Side-chain replacements in a nanobody against a bacterial PIN domain protein

An alanine near the end of a helix offers a binder little more than a methyl group and its backbone. Together with leucines, other alanines and several acidic residues, it makes up the site considered here on the target, a bacterial PIN domain-containing protein. All structures and binding effects below are computed, not measured.

Target sequence: MNILLDTQMYLWYLAESKALTAERRKAIEKAHRVYVSAVSLWEAVIKISIGRLEADPRDLKDGIAASGFLELPMQVDHSITLSQLPLHHRDPFDRMLVAQAISERFELLTADTRLPPYSKLVRLL

Starting nanobody: QWQLVESGGGLVQAGGSLRLSCTASGFIVSNYISGWYRQTAGNEREWVAFIQPRGSTTYADSVKGRFTISRDNAKNTVYLQMNSLKPEDTAVYYCATLDRGRKLRLSWGQGTPVTVSS

Co-folded model of the target and the binder:
Amino acid sequence: MNILLDTQMYLWYLAESKALTAERRKAIEKAHRVYVSAVSLWEAVIKISIGRLEADPRDLKDGIAASGFLELPMQVDHSITLSQLPLHHRDPFDRMLVAQAISERFELLTADTRLPPYSKLVRLL
Amino acid sequence: QWQLVESGGGLVQAGGSLRLSCTASGFIVSNYISGWYRQTAGNEREWVAFIQPRGSTTYADSVKGRFTISRDNAKNTVYLQMNSLKPEDTAVYYCATLDRGRKLRLSWGQGTPVTVSS
């Protein structure tokens, strides 16, 4: 199964964070392909600019390849899928990631308990 | 004190081979994602190859099949074997590790120049 990581899962993976539990790491390592969205890099860059994340954006980009993951670009069809989502919460980055997962038929791996109502493709760990 | 020291660069004819070495001191290199970047004059550094703590490797498309990254844990050293070298491989090659502390930043060596003549 192909997995899309939400932004926080990717950042935890790069940092070797204790929040990336053994179960989460195992799910990532067993996946056929693991993707990180351009939307996640956009979210991370915003966090850097407002002081909520200490990182170099170029290193975050290169970290995708360094981790053996693939980049997922944003496409028009992802925006169309987003337009069809119910408004369960307001975070535009999370909602776009869910839309991308649905459009591409990926599992979205997340720790965010607000996301499962959007789709069976949301995998809460 | 963390240090990365590259060696093995030099002048080689097209079609030739070189082996670059990167010896780490002050930390255990196999605990980190590590790899090689290169930089030509007037351009940004570009990644070439990475090796993960668990040993899996990734390569830039431009070097796949020609370059091989490896690690000798006993020597705390990362290698880049470069075969079938082309003039466009001419660059300064940098060893890098991804710092896993509070900051997600690469740490760099001093660089080792490689010149591939036609």
């Amino acid at each position: 199964m192909n997995i899309l990581l939400d932004t926080q899962m990717y950042l935890w993976y790069l940092a070797e964070s204790k929040a990336l539990t053994a179960e989460r790491r195992k799910a990532i390592e067993k996946a056929h392909r693991v993707y990180v969205s351009a939307v996640s890099l956009w979210e991370a860059v915003i966090k850097i600019s407002i002081g909520r994340l200490e990182a170099d954006p170029r290193d975050l980009k290169d970290g995708i390849a360094a981790s053996g993951f693939l980049e997922l670009p944003m496409q028009v069809d992802h925006s169309i899928t987003l337009s069809q989502l119910p408004l369960h919460h307001r975070d535009p980055f999370d909602r776009m990631l869910v839309a991308q997962a649905i459009s591409e038929r990926f599992e979205l791996l997340t720790a965010d308990t607000r996301l499962p109502p959007y789709s069976k493709l949301v995998r809460l760990l | 004190q963390w240090q990365l020291v590259e060696s093995g660069g030099g002048l080689v004819q097209a079609g030739g081979s070189l082996r670059l070495s990167c010896t780490a001191s002050g930390f255990i290199v196999s605990n980190y994602i590590s790899g090689w970047y290169r930089q030509t004059a007037g351009n940004e550094r570009e990644w070439v190859a990475f090796i993960q703590p668990r040993g899996s490797t990734t390569y830039a498309d431009s070097v796949k099949g020609r370059f091989t990254i490896s690690r000798d844990n006993a020597k705390n050293t990362v290698y880049l074997q470069m075969n079938s070298l082309k003039p466009e491989d001419t660059a300064v090659y940098y060893c890098a590790t991804l710092d896993r502390g509070r900051k997600l930043r690469l740490s760099w060596g001093q660089g080792t120049p490689v010149t591939v003549s036609s």

Residues are numbered sequentially along each chain, not by an antibody scheme. At the start, the binder's CDR2 loop meets that alanine, A66, along with target A65, S67 and E29, while CDR3 lies across target L14 to E16 and parts of the stretch from E54 to L60. Each mutant is made from the parent, meaning the best design so far, and is compared with it.

What happens to affinity for the target when F50V is introduced into the binder? Predicted affinity falls sharply. In the parent, F50 of CDR2 rests against target A66, and with valine there the binder cannot be placed with confidence. A short branched side chain probably cannot span the distance to so small a partner. F50 stays.

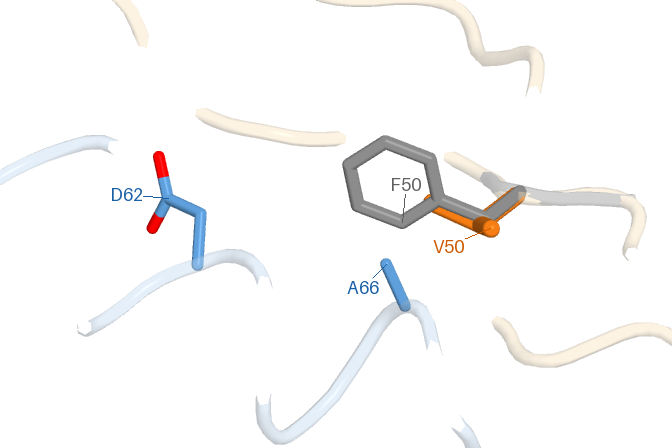
F50V is overlaid on the parent's pose, with the old side chain in gray, the new one in orange and target D62 and A66 in blue. Only one of the repeated predictions is pictured each time, with dashes for its possible hydrogen bonds; the text goes by what most predictions agree on, which may be fewer bonds.

Does R100P weaken binding? No, it is predicted to strengthen it. R100 in CDR3 leans on target E16, whereas proline makes no lasting contact. Elsewhere, binder Q52 gains a hydrogen bond to target Y13, and binder R105 settles against target A55. Proline restricts the backbone, so it may favor a loop shape that fits the site. This mutant becomes the parent.

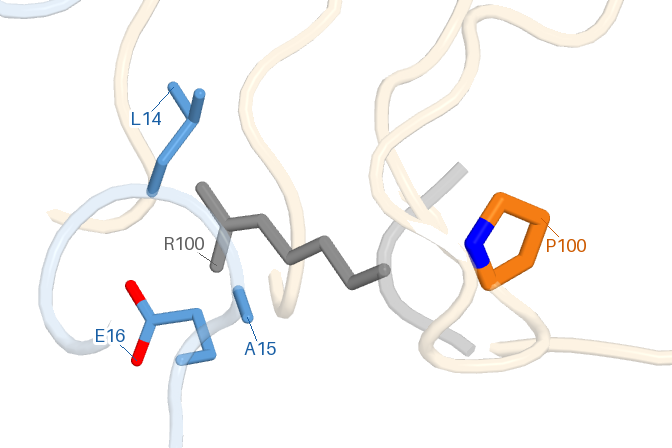
R100P is shown with target L14, A15 and E16.

Would R102Y hurt how this binder sticks to the target? Yes, it is predicted to hurt badly. R102 in CDR3 only grazes target A15 and E16, tyrosine finds no stable partner, and binder R105 loses its contact with target A55. These small changes hardly explain so large a drop, though losing a positive charge near E16 may contribute. The parent keeps R102.

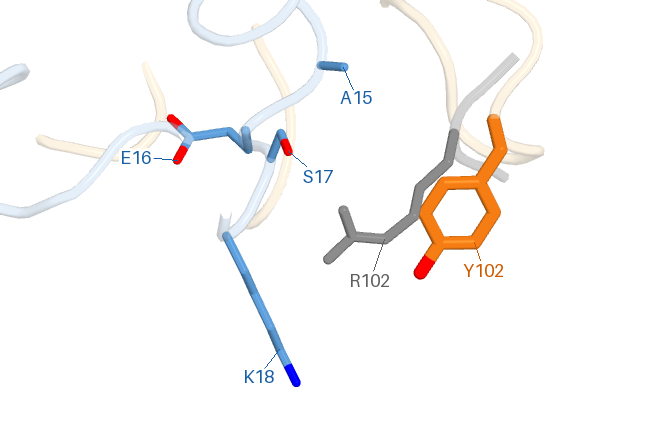
R102Y is shown with target A15, E16, S17 and K18.

What happens to affinity when I33S is introduced into CDR1? Computed affinity falls. Isoleucine lies against target A66, while serine hydrogen-bonds to its backbone. Nearby bonds rearrange: binder Q52 trades target Y13 and S67 for the A66 backbone, and binder Y37 shifts its bond to the backbone of target D62. The new polar contacts apparently do not repay the lost nonpolar one, and I33 is retained.

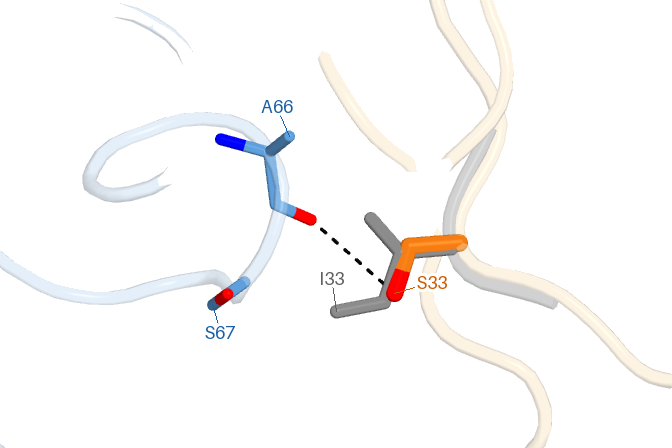
I33S is shown with target A66 and S67, with the parent overlaid on the mutant's pose.

Does R54P weaken binding? Yes, predicted binding is much weaker. R54 in CDR2 forms a salt bridge with target E29, and the proline mutant has no reliably modelled placement. Proline both removes the charge and constrains the backbone, so either effect could be responsible. The replacement is dropped.

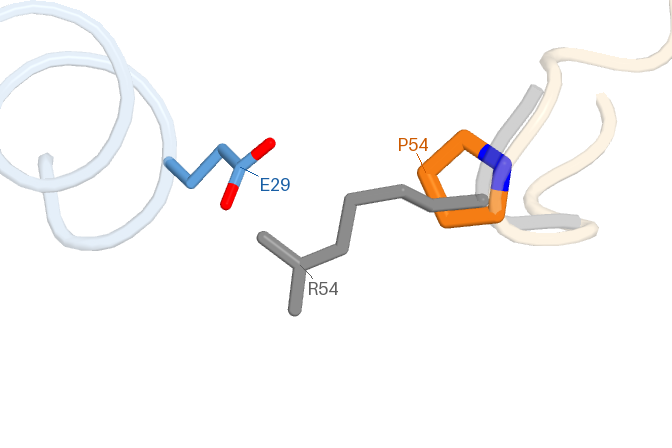
R54P is shown with target E29.

Would Q52I hurt the binder's hold on the target? Yes, it is expected to. Q52 in CDR2 hydrogen-bonds to target Y13 and to the backbone of S67, and also rests on S67. Isoleucine merely brushes Y13, A66 and S67, and binder R105 loses touch with target A55. The likely cost is the amide, whose bonds a hydrocarbon cannot make. Q52 stays.

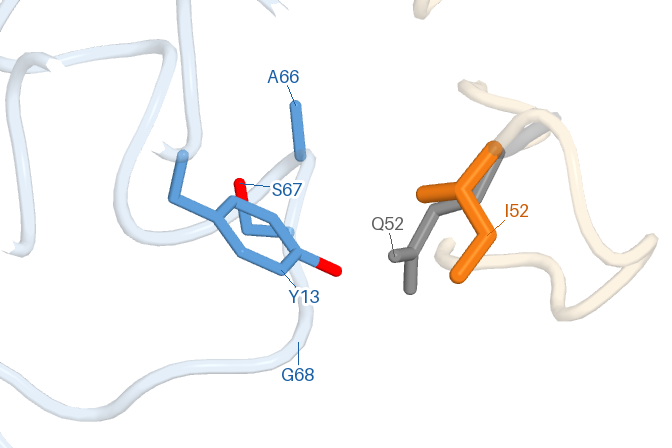
Q52I is shown with target Y13, A66, S67 and G68.

How does affinity respond when D99L is introduced into CDR3? Modelled affinity falls. D99 makes only glancing contact with target A15, and leucine makes none that persists. The contacts say little about the cause, but a bulky nonpolar side chain with nothing to rest on may suit this spot less than a compact polar one. The parent is unchanged.

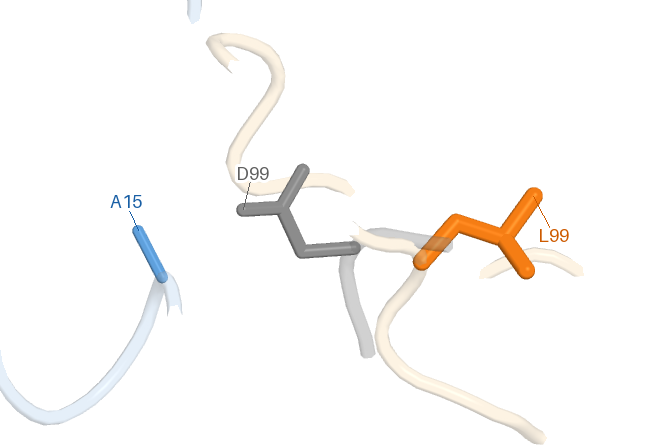
D99L is shown with target A15.

Does L104H weaken binding? Yes, it is predicted to. L104 in CDR3 nestles among target L11, L14, A15 and A55, but histidine holds no steady contact and the binder shifts. Binder P100 takes over from L98 against target L14, while binder R105 leaves target A55 and binder L106 loses its backbone hydrogen bond to target D59. A polar ring seems a poor match for this hydrophobic patch, and L104 is kept.

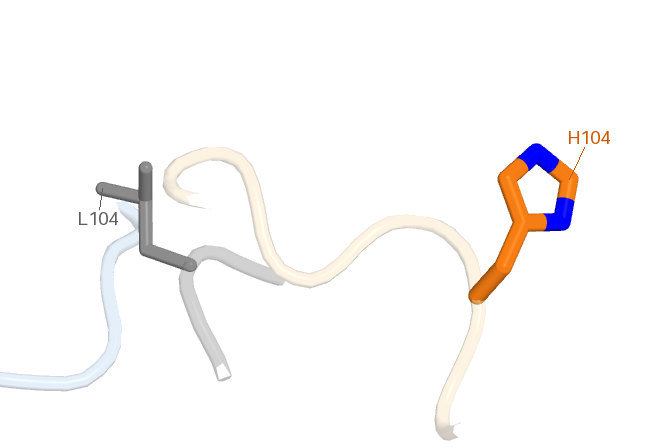
L104H is shown with the parent overlaid on the mutant's pose.

Would R102K hurt how the binder sticks? No, the prediction is for no real effect. Arginine barely reaches target A15 and E16, and lysine has no consistent contact. Since lysine is tolerated at this CDR3 position and tyrosine is not, a flexible, positively charged side chain may matter more than any particular contact. With no gain, the parent keeps R102.

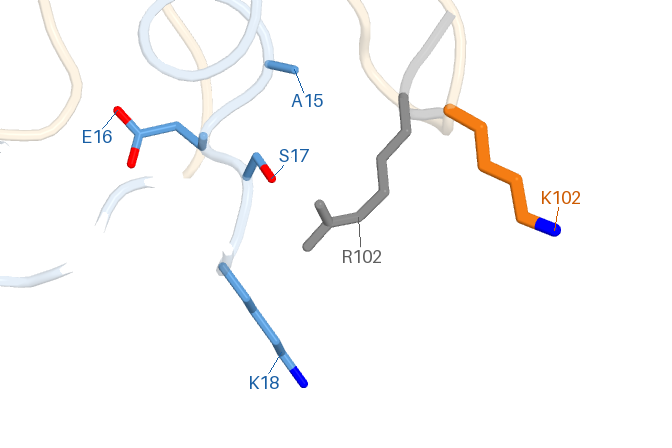
R102K is shown with target A15, E16, S17 and K18.

What happens to affinity when L98E is introduced? Predicted affinity drops steeply. L98 in CDR3 sits against target L14, and the glutamate mutant yields no trustworthy bound arrangement. Pressing a carboxylate against leucine would strip away its water without supplying a partner, and nearby target E16 might repel it as well. L98 remains.

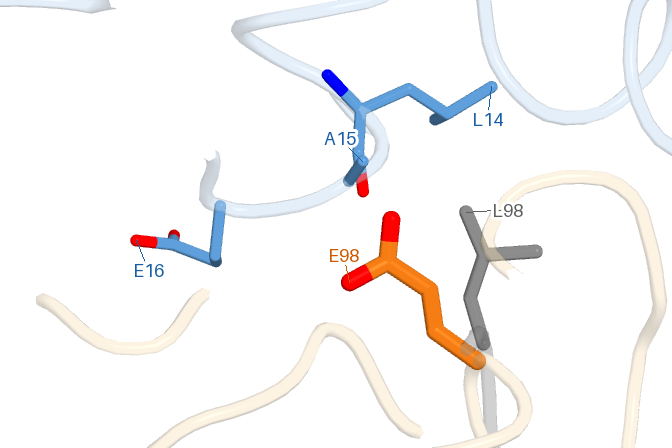
L98E is overlaid on the parent's pose beside target L14, A15 and E16.

Does Q52W weaken binding? Yes, computed binding is far weaker. In place of glutamine's hydrogen bonds to target Y13 and the S67 backbone, the mutant offers a large rigid ring, and its position on the target becomes uncertain. Together with Q52I, this suggests that the spot favors a slim polar side chain, with tryptophan perhaps also crowding it. The parent keeps Q52.

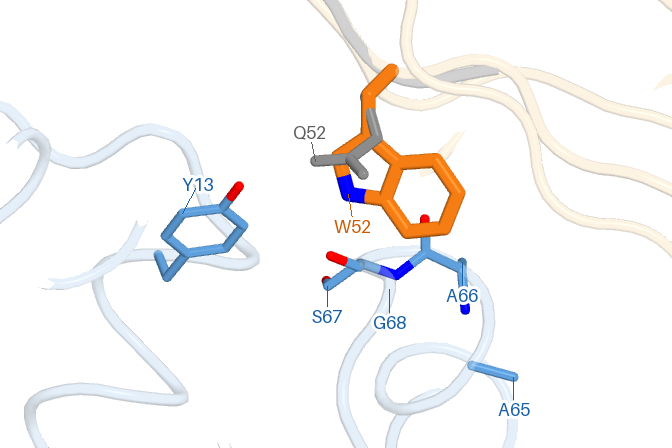
Q52W is overlaid on the parent's pose beside target Y13 and A65 to G68.

Would D99N hurt the binder's grip? No, it is actually predicted to help. Where aspartate only skims target A15, asparagine lies against it and hydrogen-bonds to its backbone. The two side chains are similar in size, but the amide can donate a hydrogen bond. Leucine also removes the charge yet fares worse, so the new bond is the likelier explanation. This mutant becomes the parent.

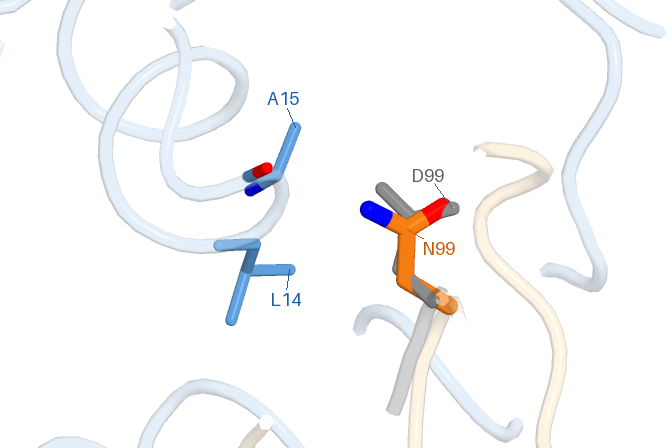
D99N is shown with target L14 and A15.

What does introducing L104V do to affinity? Modelled affinity falls a long way. In the current parent, L104 touches target L14, A15, A55 and L60, and its backbone hydrogen-bonds to the backbones of E54 and D56. Valine keeps only L14 and L60. Being nonpolar is apparently not enough: valine is shorter and branches next to the backbone, so it probably fills the patch poorly. L104 stays.

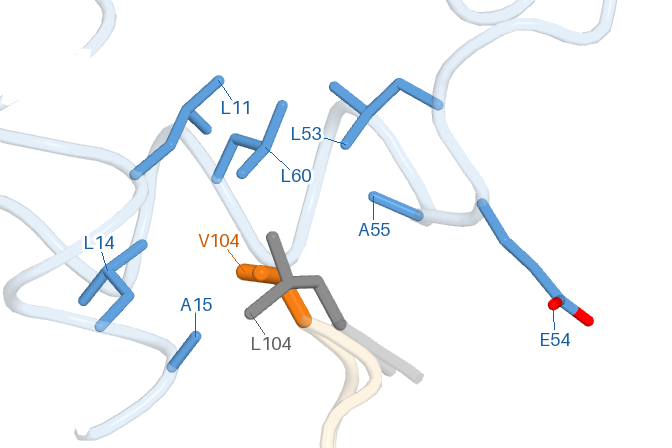
L104V is shown with target L11, L14, A15, L53, E54, A55 and L60.

Does L106F weaken binding? No, predicted binding strengthens. Both residues at this CDR3 position rest on target D59 and bond to it through their backbone. Elsewhere, binder W47 gains contact with target D62 and binder T58 with target A65, while binder L104 gives up its backbone bond to target D56. The local contacts do not explain the gain, though the larger ring may seat the binder a little differently. This mutant becomes the parent.

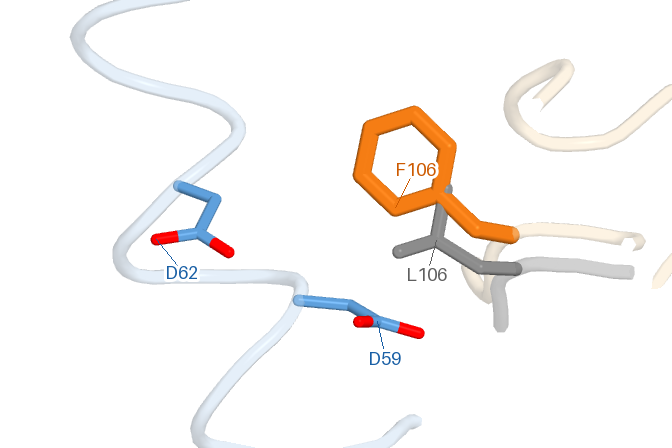
L106F is shown with target D59 and D62.

Would F50R hurt how this binder sticks to the target? Yes, it is expected to hurt severely. The ring that covers target A66 gives way to a flexible charged chain, and no dependable complex emerges, even with acidic target D62 nearby. Since valine also does badly, this CDR2 position seems to need both bulk and a nonpolar face. F50 is retained.

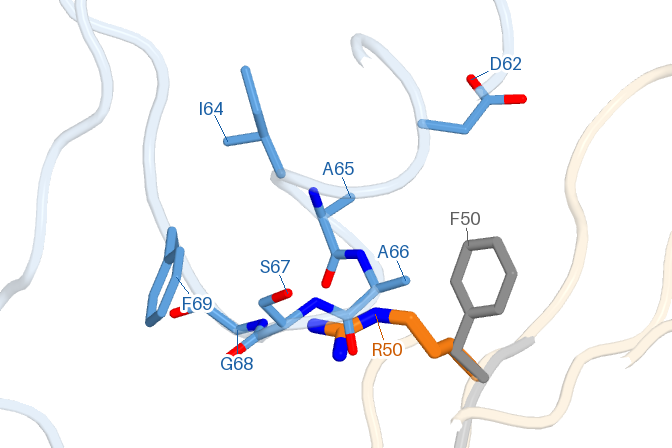
F50R is overlaid on the parent's pose beside target D62 and I64 to F69.

What happens to affinity when K103A is introduced into CDR3? Predicted affinity holds steady. Lysine only brushes target E54 and A55, while alanine sits against E54. Binder L104 gains backbone bonds to target E54 and D56, and binder R54 reaches target R25, but binder N99 no longer presses on target A15. These shifts may offset each other, and the lysine's charge appears dispensable. The parent keeps K103.

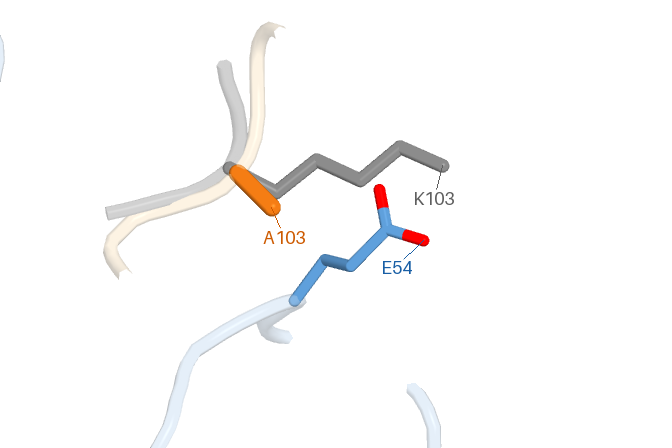
K103A is shown with target E54.

The best design overall carries R100P, D99N and L106F. It is predicted to bind far better than the starting nanobody, and its interface is modelled with confidence.

Final nanobody: QWQLVESGGGLVQAGGSLRLSCTASGFIVSNYISGWYRQTAGNEREWVAFIQPRGSTTYADSVKGRFTISRDNAKNTVYLQMNSLKPEDTAVYYCATLNPGRKLRFSWGQGTPVTVSS

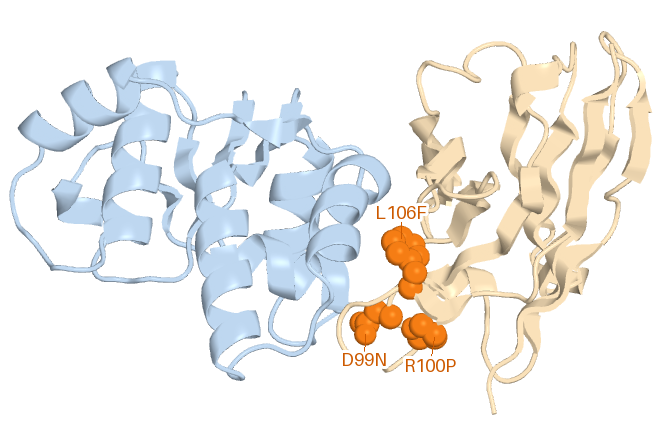
The whole final complex is shown with the target in pale blue, the binder in pale orange and the side chains that differ from the start as orange spheres.

The predictions favor a binder that covers two nonpolar areas of this target with well-fitted side chains. Around target A65 and A66, that means an aromatic F50 and a hydrophobic I33, with framework W47 alongside. At target L14, A15, A55 and L60, it means the full reach of binder L104. A nonpolar L98 is also preferred over glutamate, although it is not among the final design's steady contacts.

Around those areas, the predictions favor polar groups with specific partners: binder R54 for target E29, and the amides of binder Q52 and N99 for the backbones of target S67 and A15. Binder Y37 and T58 also hydrogen-bond to target D62 and A65, but no mutant tests them. In CDR3, proline is favored at 100, phenylalanine at 106 beside target D59, and arginine or lysine at 102, while 103 tolerates alanine. The replacements to avoid are those that shrink the nonpolar side chains or make them polar or charged, exchange the amides for hydrophobic groups, or put proline at 54 or tyrosine at 102.